Researcher: The target is head decoration protein: MDLIAESEMNVTSVIPMEGGSTLVSEGNVGKYGKVFASHNLYSNSSVKNAGNFDGEARALMEDGTAVGASLQGVWKRDGAKITINSLDDASNGDQNYAVIEVDMIEMKSKVKVYAI

The starting minibinder is: HRPLTGEERAAAARKAELREEARELARQTRSRKVREALQAQIRGGAKGKLDAVERFVARLRERVEEEQ

Folding the sequences together gives this model.
């Protein structure tokens, strides 16, 4: 699988809820342009500091094209660091694997996107 | 804790079958990135829509087959 983007995003909100938390992010992600994303991280009572997630992304590409994606996968936390392994199903037919390393103190994430 | 509908039960059963296939593919692949993606599907696919899970497993199967 080819690496097609490597970017930094801003985590703009963390929304704690019973049963999990939602991370809201924005940033520029290579060919997808400006991306807004949400990751709904679900707590797993059987495994501490890990679980599955679902989410949504919206991309505004430089030419004004809008692309949406449904996100799914897993997360794990080690202290202030969260790793998200995401399978992204985009409205333009792209299918991507994304590795996201979140720093919850700095409210930043590093994103690597691989074309499946 | 509400009971699943018949369609929800069918989708869950199909996703479980696809998860077992993803496990087989993960044992076969020689690519670390393909294995990582398969593991994400195996561990997290229950939250995915069936159509998306089917497309992910189909694409990843193609990548594993290309290795052979």
């Amino acid at each position: 699988m080819d690496l097609i983007a490597e970017s930094e995003m801003n985590v703009t909100s963390v929304i704690p809820m019973e049963g999990g938390s939602t991370l809201v992010s924005e940033g520029n992600v290579g060919k997808y342009g400006k991306v807004f994303a949400s990751h709904n991280l679900y707590s797993n009572s059987s495994v501490k500091n890990a679980g599955n997630f679902d989410g949504e992304a919206r991309a505004l590409m430089e030419d004004g094209t809008a692309v949406g994606a449904s996100l799914q996968g897993v997360w794990k936390r080690d202290g202030a660091k969260i790793t998200i392994n995401s399978l992204d199903d985009a409205s333009n037919g792209d299918q991507n694997y994304a590795v996201i390393e979140v720093d919850m103190i700095e409210m930043k994430s590093k994103v690597k996107v691989y074309a499946i | 804790h509400r009971p699943l509908t018949g369609e929800e039960r069918a989708a869950a059963a199909r996703k479980a079958e696809l998860r077992e296939e993803a496990r087989e593919l993960a044992r076969q692949t020689r690519s670390r990135k393909v294995r990582e993606a398969l593991q994400a599907q195996i561990r997290g696919g229950a939250k995915g829509k069936l159509d998306a899970v089917e497309r992910f497993v189909a694409r990843l199967r193609e990548r594993v087959e290309e290795e052979q």

Modeller: All structures and outcomes here are computed predictions, not experimental measurements.

Researcher: In binder helix 2, Lys33 rests on target Tyr114, and Ala40 on target Asn85 and Leu87. What does Lys33Arg/Ala40Val do?

Modeller: It gives a predicted gain and becomes the template. Arg33 adds contact with target Met1 and a hydrogen bond to Tyr114, while Val40 also reaches target Gly73. Valine may fill space beside the glycine, but this mutant cannot separate the substitutions.

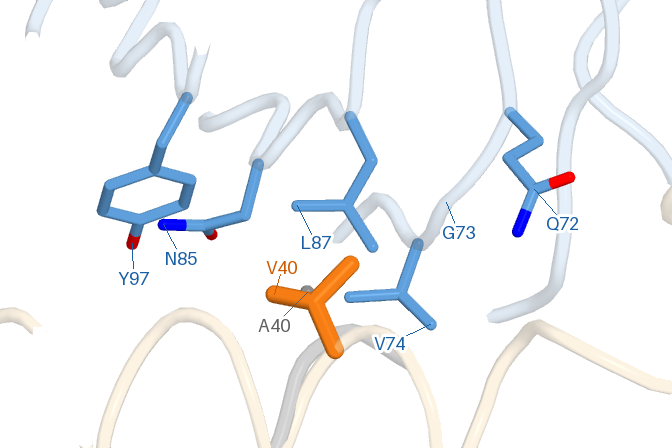
Ala40Val, with the old side chain gray, the new one orange, and target residues including Gly73, Asn85 and Leu87 blue. The close-ups each come from a single predicted structure, whose polar contacts are dashed; a bond that most other predictions lack is treated as absent in the text.

Researcher: Binder Ala37 lies against target Tyr97. How does Ala37Glu fare?

Modeller: It scores level with the template, which stays. Glutamate also reaches target Ile116, but binder Arg33 loses its hydrogen bond and nearby packing shifts, so the changes may cancel.

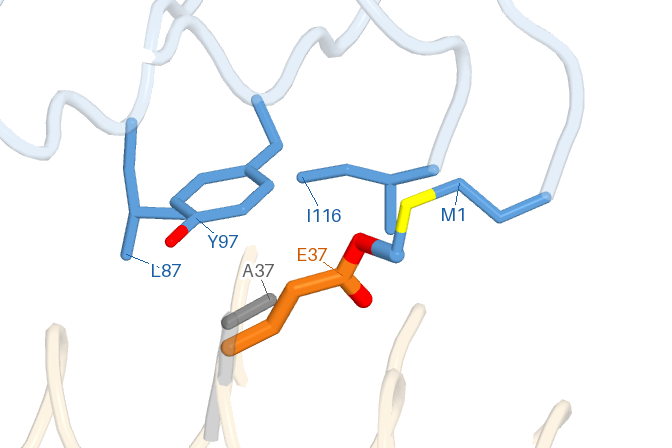
Ala37Glu with target Met1, Leu87, Tyr97 and Ile116.

Researcher: In binder helix 3, Arg55 forms a salt bridge with target Asp89 and a backbone hydrogen bond to Gln95. What about Arg55Tyr?

Modeller: That is a predicted loss. Tyrosine only grazes those residues, suggesting that a rigid ring fits this polar spot poorly.

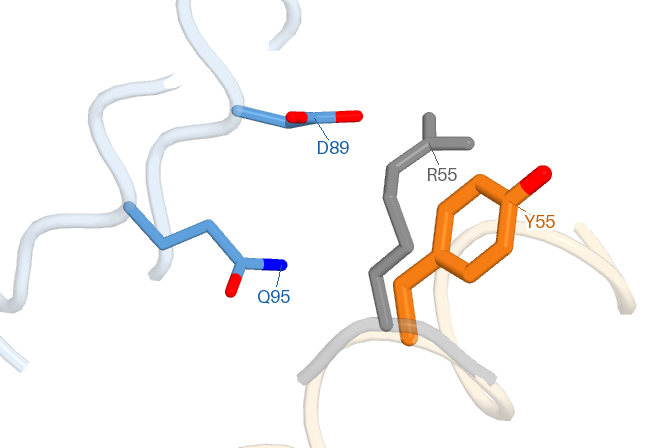
Arg55Tyr beside target Asp89 and Gln95.

Researcher: Binder Arg33 contacts target Met1 and Tyr114, and Glu36 contacts target Tyr97, each hydrogen-bonding to its tyrosine. And Arg33Tyr/Glu36Ile?

Modeller: The modelled interface deteriorates sharply. Both positions keep their packing partners but lose their hydrogen bonds, a plausible cause, though neither substitution is isolated.

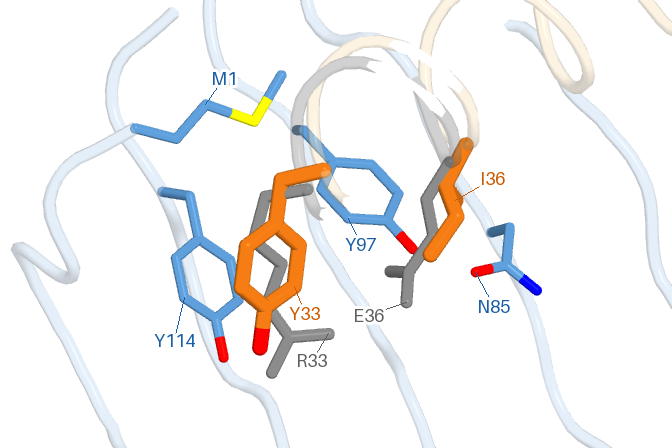
Arg33Tyr/Glu36Ile with target Met1, Asn85, Tyr97 and Tyr114.

Researcher: Binder Val40 sits against target Gly73, Asn85 and Leu87. What happens with Val40Pro?

Modeller: It scores far below the template. Proline touches the same residues, but binder Glu36 and Arg55 lose hydrogen bonds. Lacking a backbone amide hydrogen, proline probably distorts helix 2.

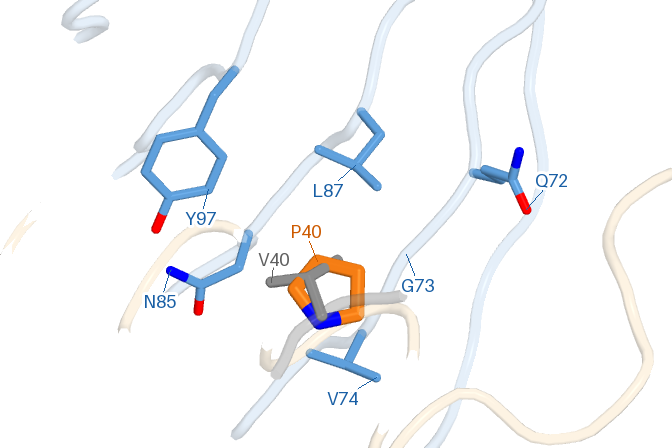
Val40Pro near target Gly73, Asn85 and Leu87.

Researcher: Binder Ala52 touches target Asp89, while Phe56 lies among target Gln72, Leu87, Asp88, Asp89, Gln95 and Ile116. How about Ala52Tyr/Phe56Tyr?

Modeller: The calculation strongly disfavors it. Tyr52 hydrogen-bonds to target Ser70, and Tyr56 to the backbone of Asp88 and Asp89, while binder Arg55 loses its backbone bond. These contacts do not readily explain the loss, though burying either hydroxyl might cost more than its bonds repay.

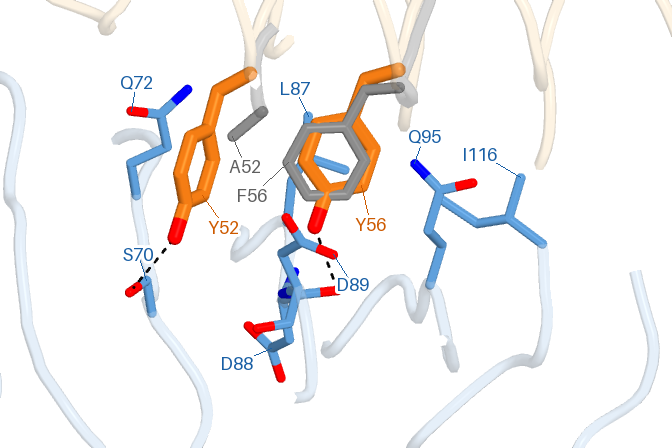
Ala52Tyr/Phe56Tyr with target Ser70, Gln72, Asp88 and Asp89.

Researcher: Binder Arg33 touches target Met1 and hydrogen-bonds to Tyr114. What does Arg33Lys give?

Modeller: A predicted gain, making this the template. Lysine keeps the same contacts, so they do not explain the preference. Only Ala40Val now differs from the start, so valine earns credit for the improvement so far.

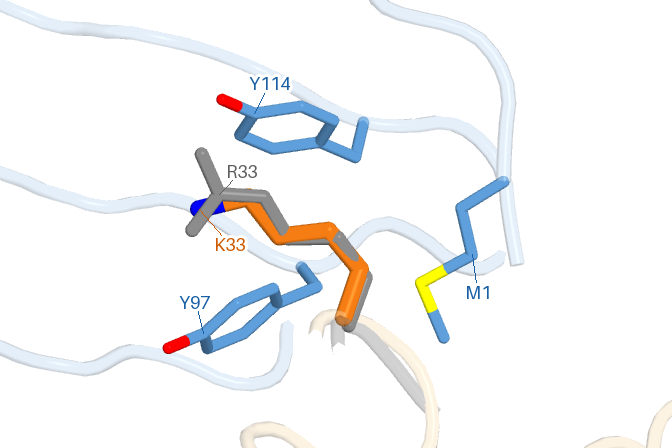
Arg33Lys beside target Met1, Tyr97 and Tyr114.

Researcher: In binder helix 2, Arg43 leans on target Val74, and Lys47 on target Asn52. What about Arg43Gln/Lys47Glu?

Modeller: The prediction hardly changes, and the template stays. Gln43 only skims Val74, while Glu47 still meets Asn52. Neither positive charge appears essential.

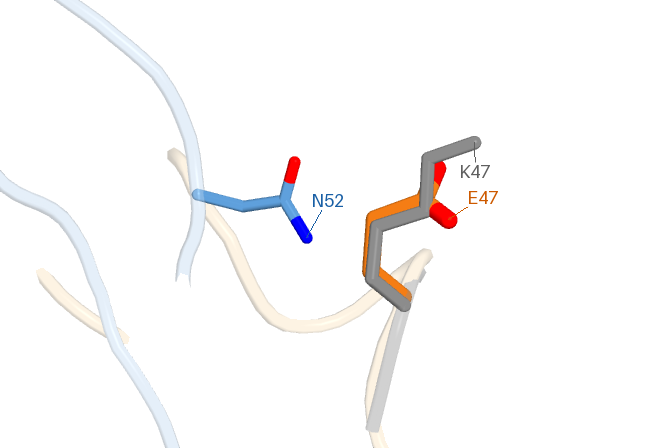
Lys47Glu beside target Asn52.

Researcher: And Arg55Asn, replacing the binder arginine that bonds with target Asp89 and Gln95?

Modeller: It scores about the same and is not kept. The salt bridge goes, but the backbone bond to Gln95 remains. Binder Lys49 gains a hydrogen bond to target Ser70, while binder Lys33 loses its own. The salt bridge seems dispensable.

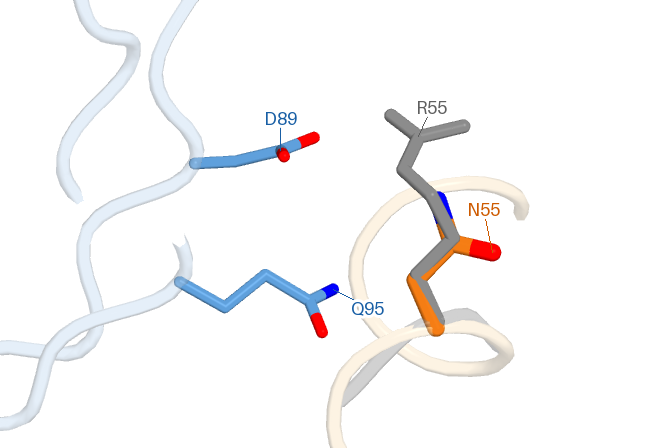
Arg55Asn with target Asp89 and Gln95.

Researcher: Arg55Gln/Arg59Met changes that same arginine plus binder Arg59, which contacts target Gln95 and Ile116 and hydrogen-bonds to the latter's backbone. What follows?

Modeller: A large predicted loss, with no reliable placement of the binder. Methionine cannot replace arginine's side-chain hydrogen bond, which may matter, but either substitution could contribute.

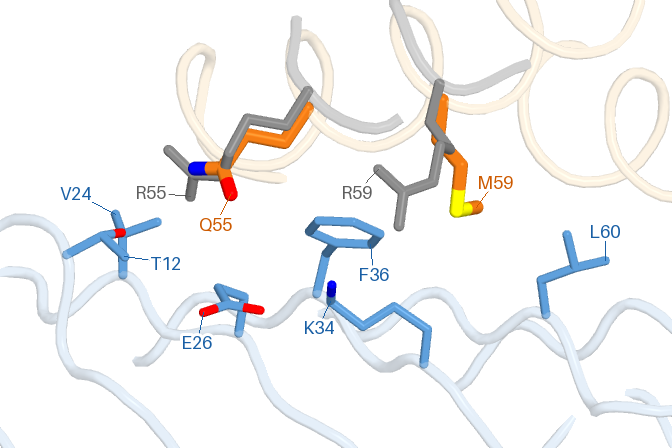
Arg55Gln/Arg59Met, with the template overlaid on the new pose, near target Val24, Glu26, Lys34 and Phe36.

Researcher: Binder Phe56 covers the patch around target Leu87, and Arg63 hydrogen-bonds to the backbone of target Ile116. How does Phe56Lys/Arg63Lys do?

Modeller: It scores far below the template, and its binding position is uncertain. Putting a charge where the ring packed is a likely cost, although the shorter residue at 63 may share responsibility.

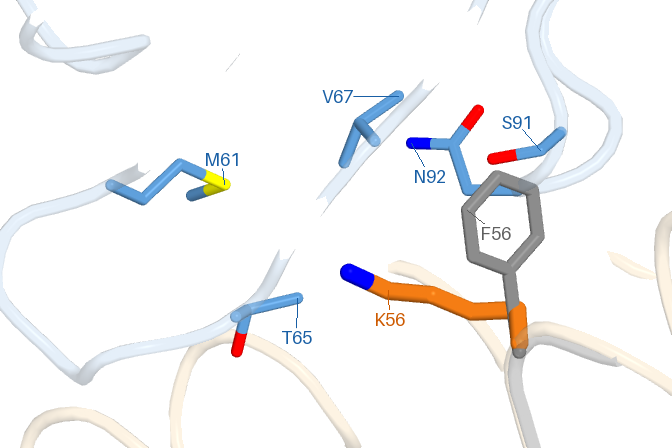
Phe56Lys, with the template overlaid on the new pose, near target Met61, Val67 and Ser91.

Researcher: What about Lys33Tyr/Arg55Lys? Binder Lys33 engages target Met1 and Tyr114, and Arg55 engages target Asp89 and Gln95.

Modeller: The calculation disfavors it. Tyr33 preserves the packing and hydrogen bond, and Lys55 keeps the salt bridge but loses the backbone bond to Gln95. With so much retained, the cause is unclear.

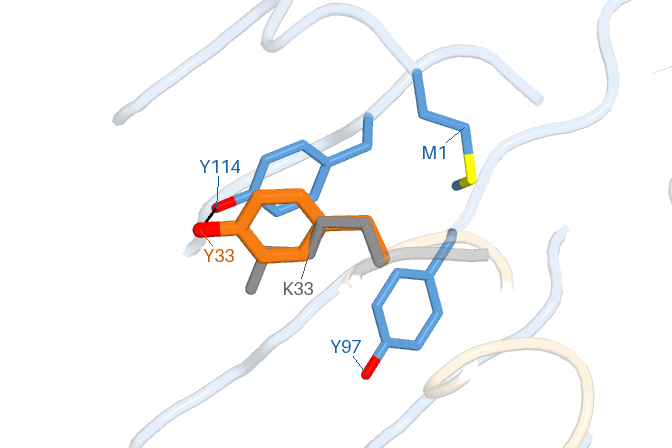
Lys33Tyr with target Met1, Tyr97 and Tyr114.

Researcher: Binder Glu36 and Arg63 hydrogen-bond to target Tyr97 and the Ile116 backbone, respectively. What comes of Glu36Val/Arg63Phe?

Modeller: The predicted loss is large, and no dependable pose emerges. Neither new side chain can form those bonds, suggesting that at least one of these positions needs a polar group.

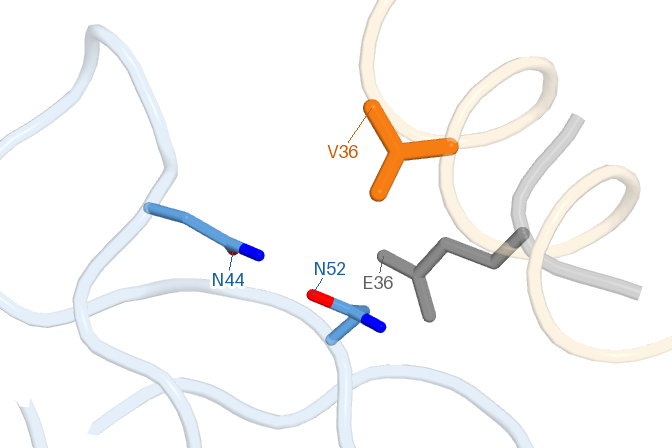
Glu36Val, with the template superimposed on the new pose, near target Asn44 and Asn52.

Researcher: And Arg43Lys/Phe56His, at the binder's contacts with target Val74 and the Leu87 patch?

Modeller: It is strongly disfavored by the calculation, which cannot place the binder with confidence. Since position 43 tolerates glutamine, suspicion falls on the smaller, more polar ring at 56, though that is an inference.

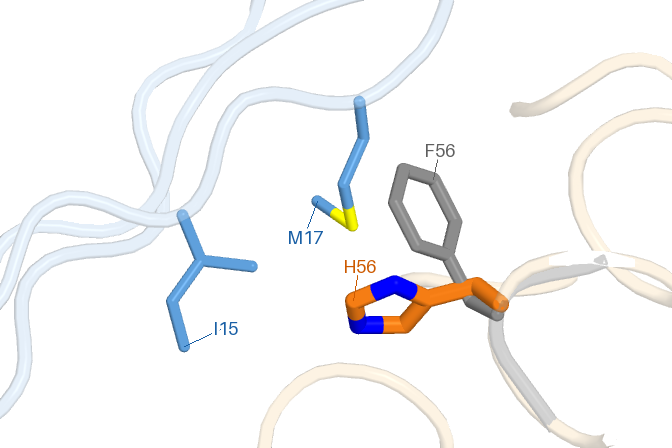
Phe56His, with the template superimposed on the new pose, near target Ile15 and Met17.

Researcher: Leu60, in binder helix 3, rests against target Ile116. What does Leu60Arg do?

Modeller: This single substitution brings a large predicted loss and leaves the pose unresolved. A long, charged side chain probably disrupts the hydrophobic pairing of leucine with isoleucine.

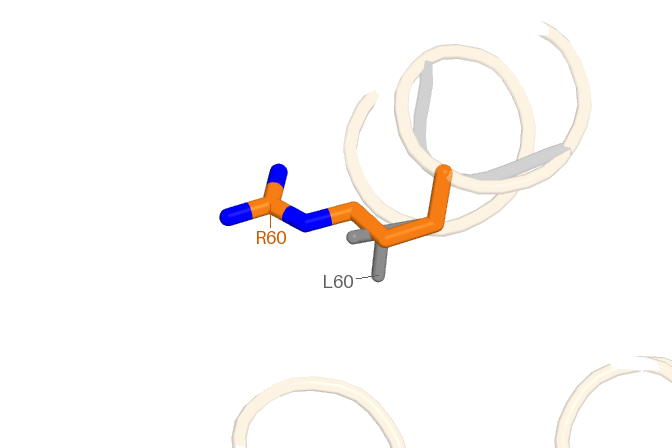
Leu60Arg, with the template overlaid on the new pose and no target residue near enough to draw.

Researcher: How about Lys47Ala, shortening the binder residue that touches target Asn52?

Modeller: It comes out about even, so the template stands. Alanine only brushes Asn52 and its surroundings, while binder Lys49 picks up bonds to target Glu56 and Ser70, and binder Lys33 loses its hydrogen bond. The side chain at 47 seems to contribute little.

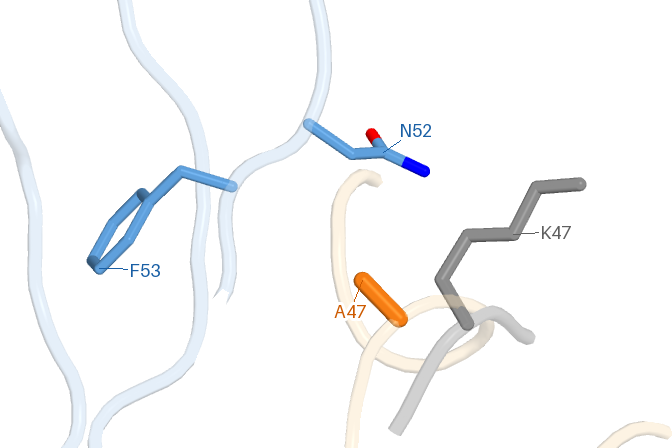
Lys47Ala beside target Asn52 and Phe53.

Researcher: Gln41, in binder helix 2, meets target Leu87. What about Gln41Leu?

Modeller: There is no clear predicted change, and it is not carried forward. Leucine still meets Leu87, with some contacts exchanged elsewhere, so extra hydrophobicity here apparently adds little.

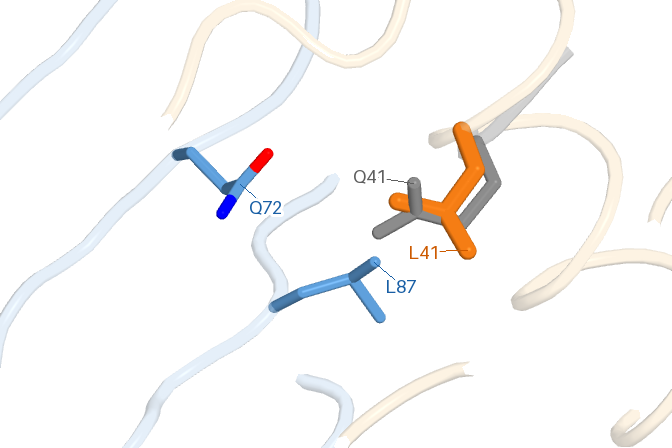
Gln41Leu with target Gln72 and Leu87.

Researcher: In this template, binder Ala52 only grazes target Gln72 and Asp89. How does Ala52Phe fare?

Modeller: The modelled interface improves, and this becomes the template. The ring spreads over target Ser70, Leu71, Gln72, Leu87 and Asp89. Gln72 loses contact with binder Phe56 but gains a hydrogen bond with the backbone of binder Lys49. Phenylalanine probably fills space that alanine leaves empty, suggesting that the trouble with Ala52Tyr/Phe56Tyr lies in one or both hydroxyls rather than in a ring at 52.

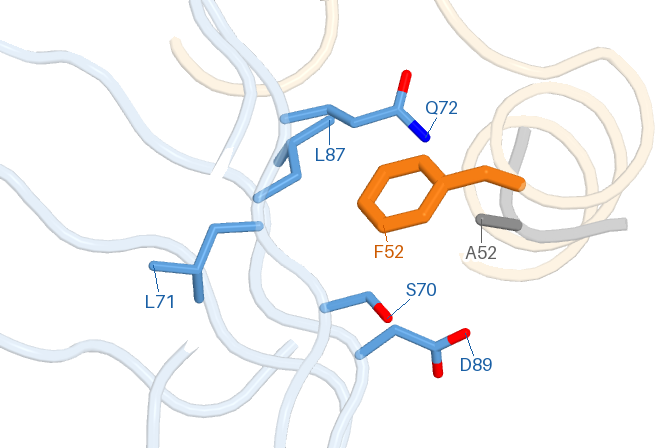
Ala52Phe with target Ser70, Leu71, Gln72, Leu87 and Asp89.

Researcher: Which design is best overall?

Modeller: Ala40Val/Ala52Phe, which scores far above the start and has a confidently predicted interface: HRPLTGEERAAAARKAELREEARELARQTRSRKVREALQVQIRGGAKGKLDFVERFVARLRERVEEEQ

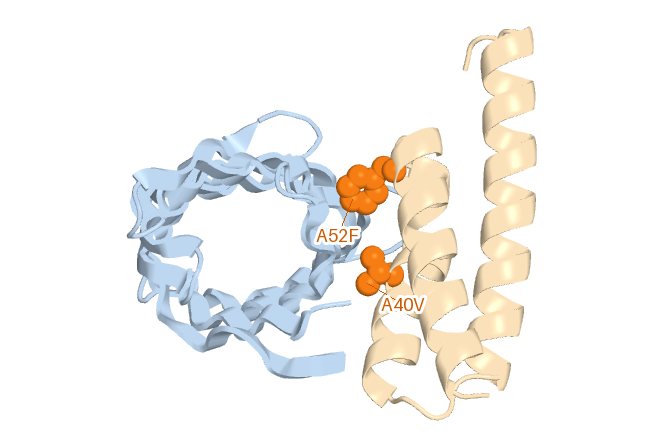
The final complex, with the target pale blue, the binder pale orange, and the Ala40Val/Ala52Phe side chains as orange spheres.

Researcher: What does this target want from a binder?

Modeller: The predictions favor nonpolar packing against its strands, with binder Val40, Phe52 and Phe56 gathered around target Leu87, and binder Leu60 against the target's loop residue Ile116. They also favor keeping polar partners: binder Lys33 for target Tyr114, Glu36 for target Tyr97, and Arg59 and Arg63 for the Ile116 backbone. The evidence for positions 36, 56, 59 and 63 comes only from paired substitutions.

Binder positions 37, 41, 43 and 47 tolerate some change, and 55 accepts asparagine. The calculation disfavors proline at 40, tyrosine at 55 and arginine at 60, along with the pairs that make 56 more polar or put nonpolar side chains at 36, 59 or 63.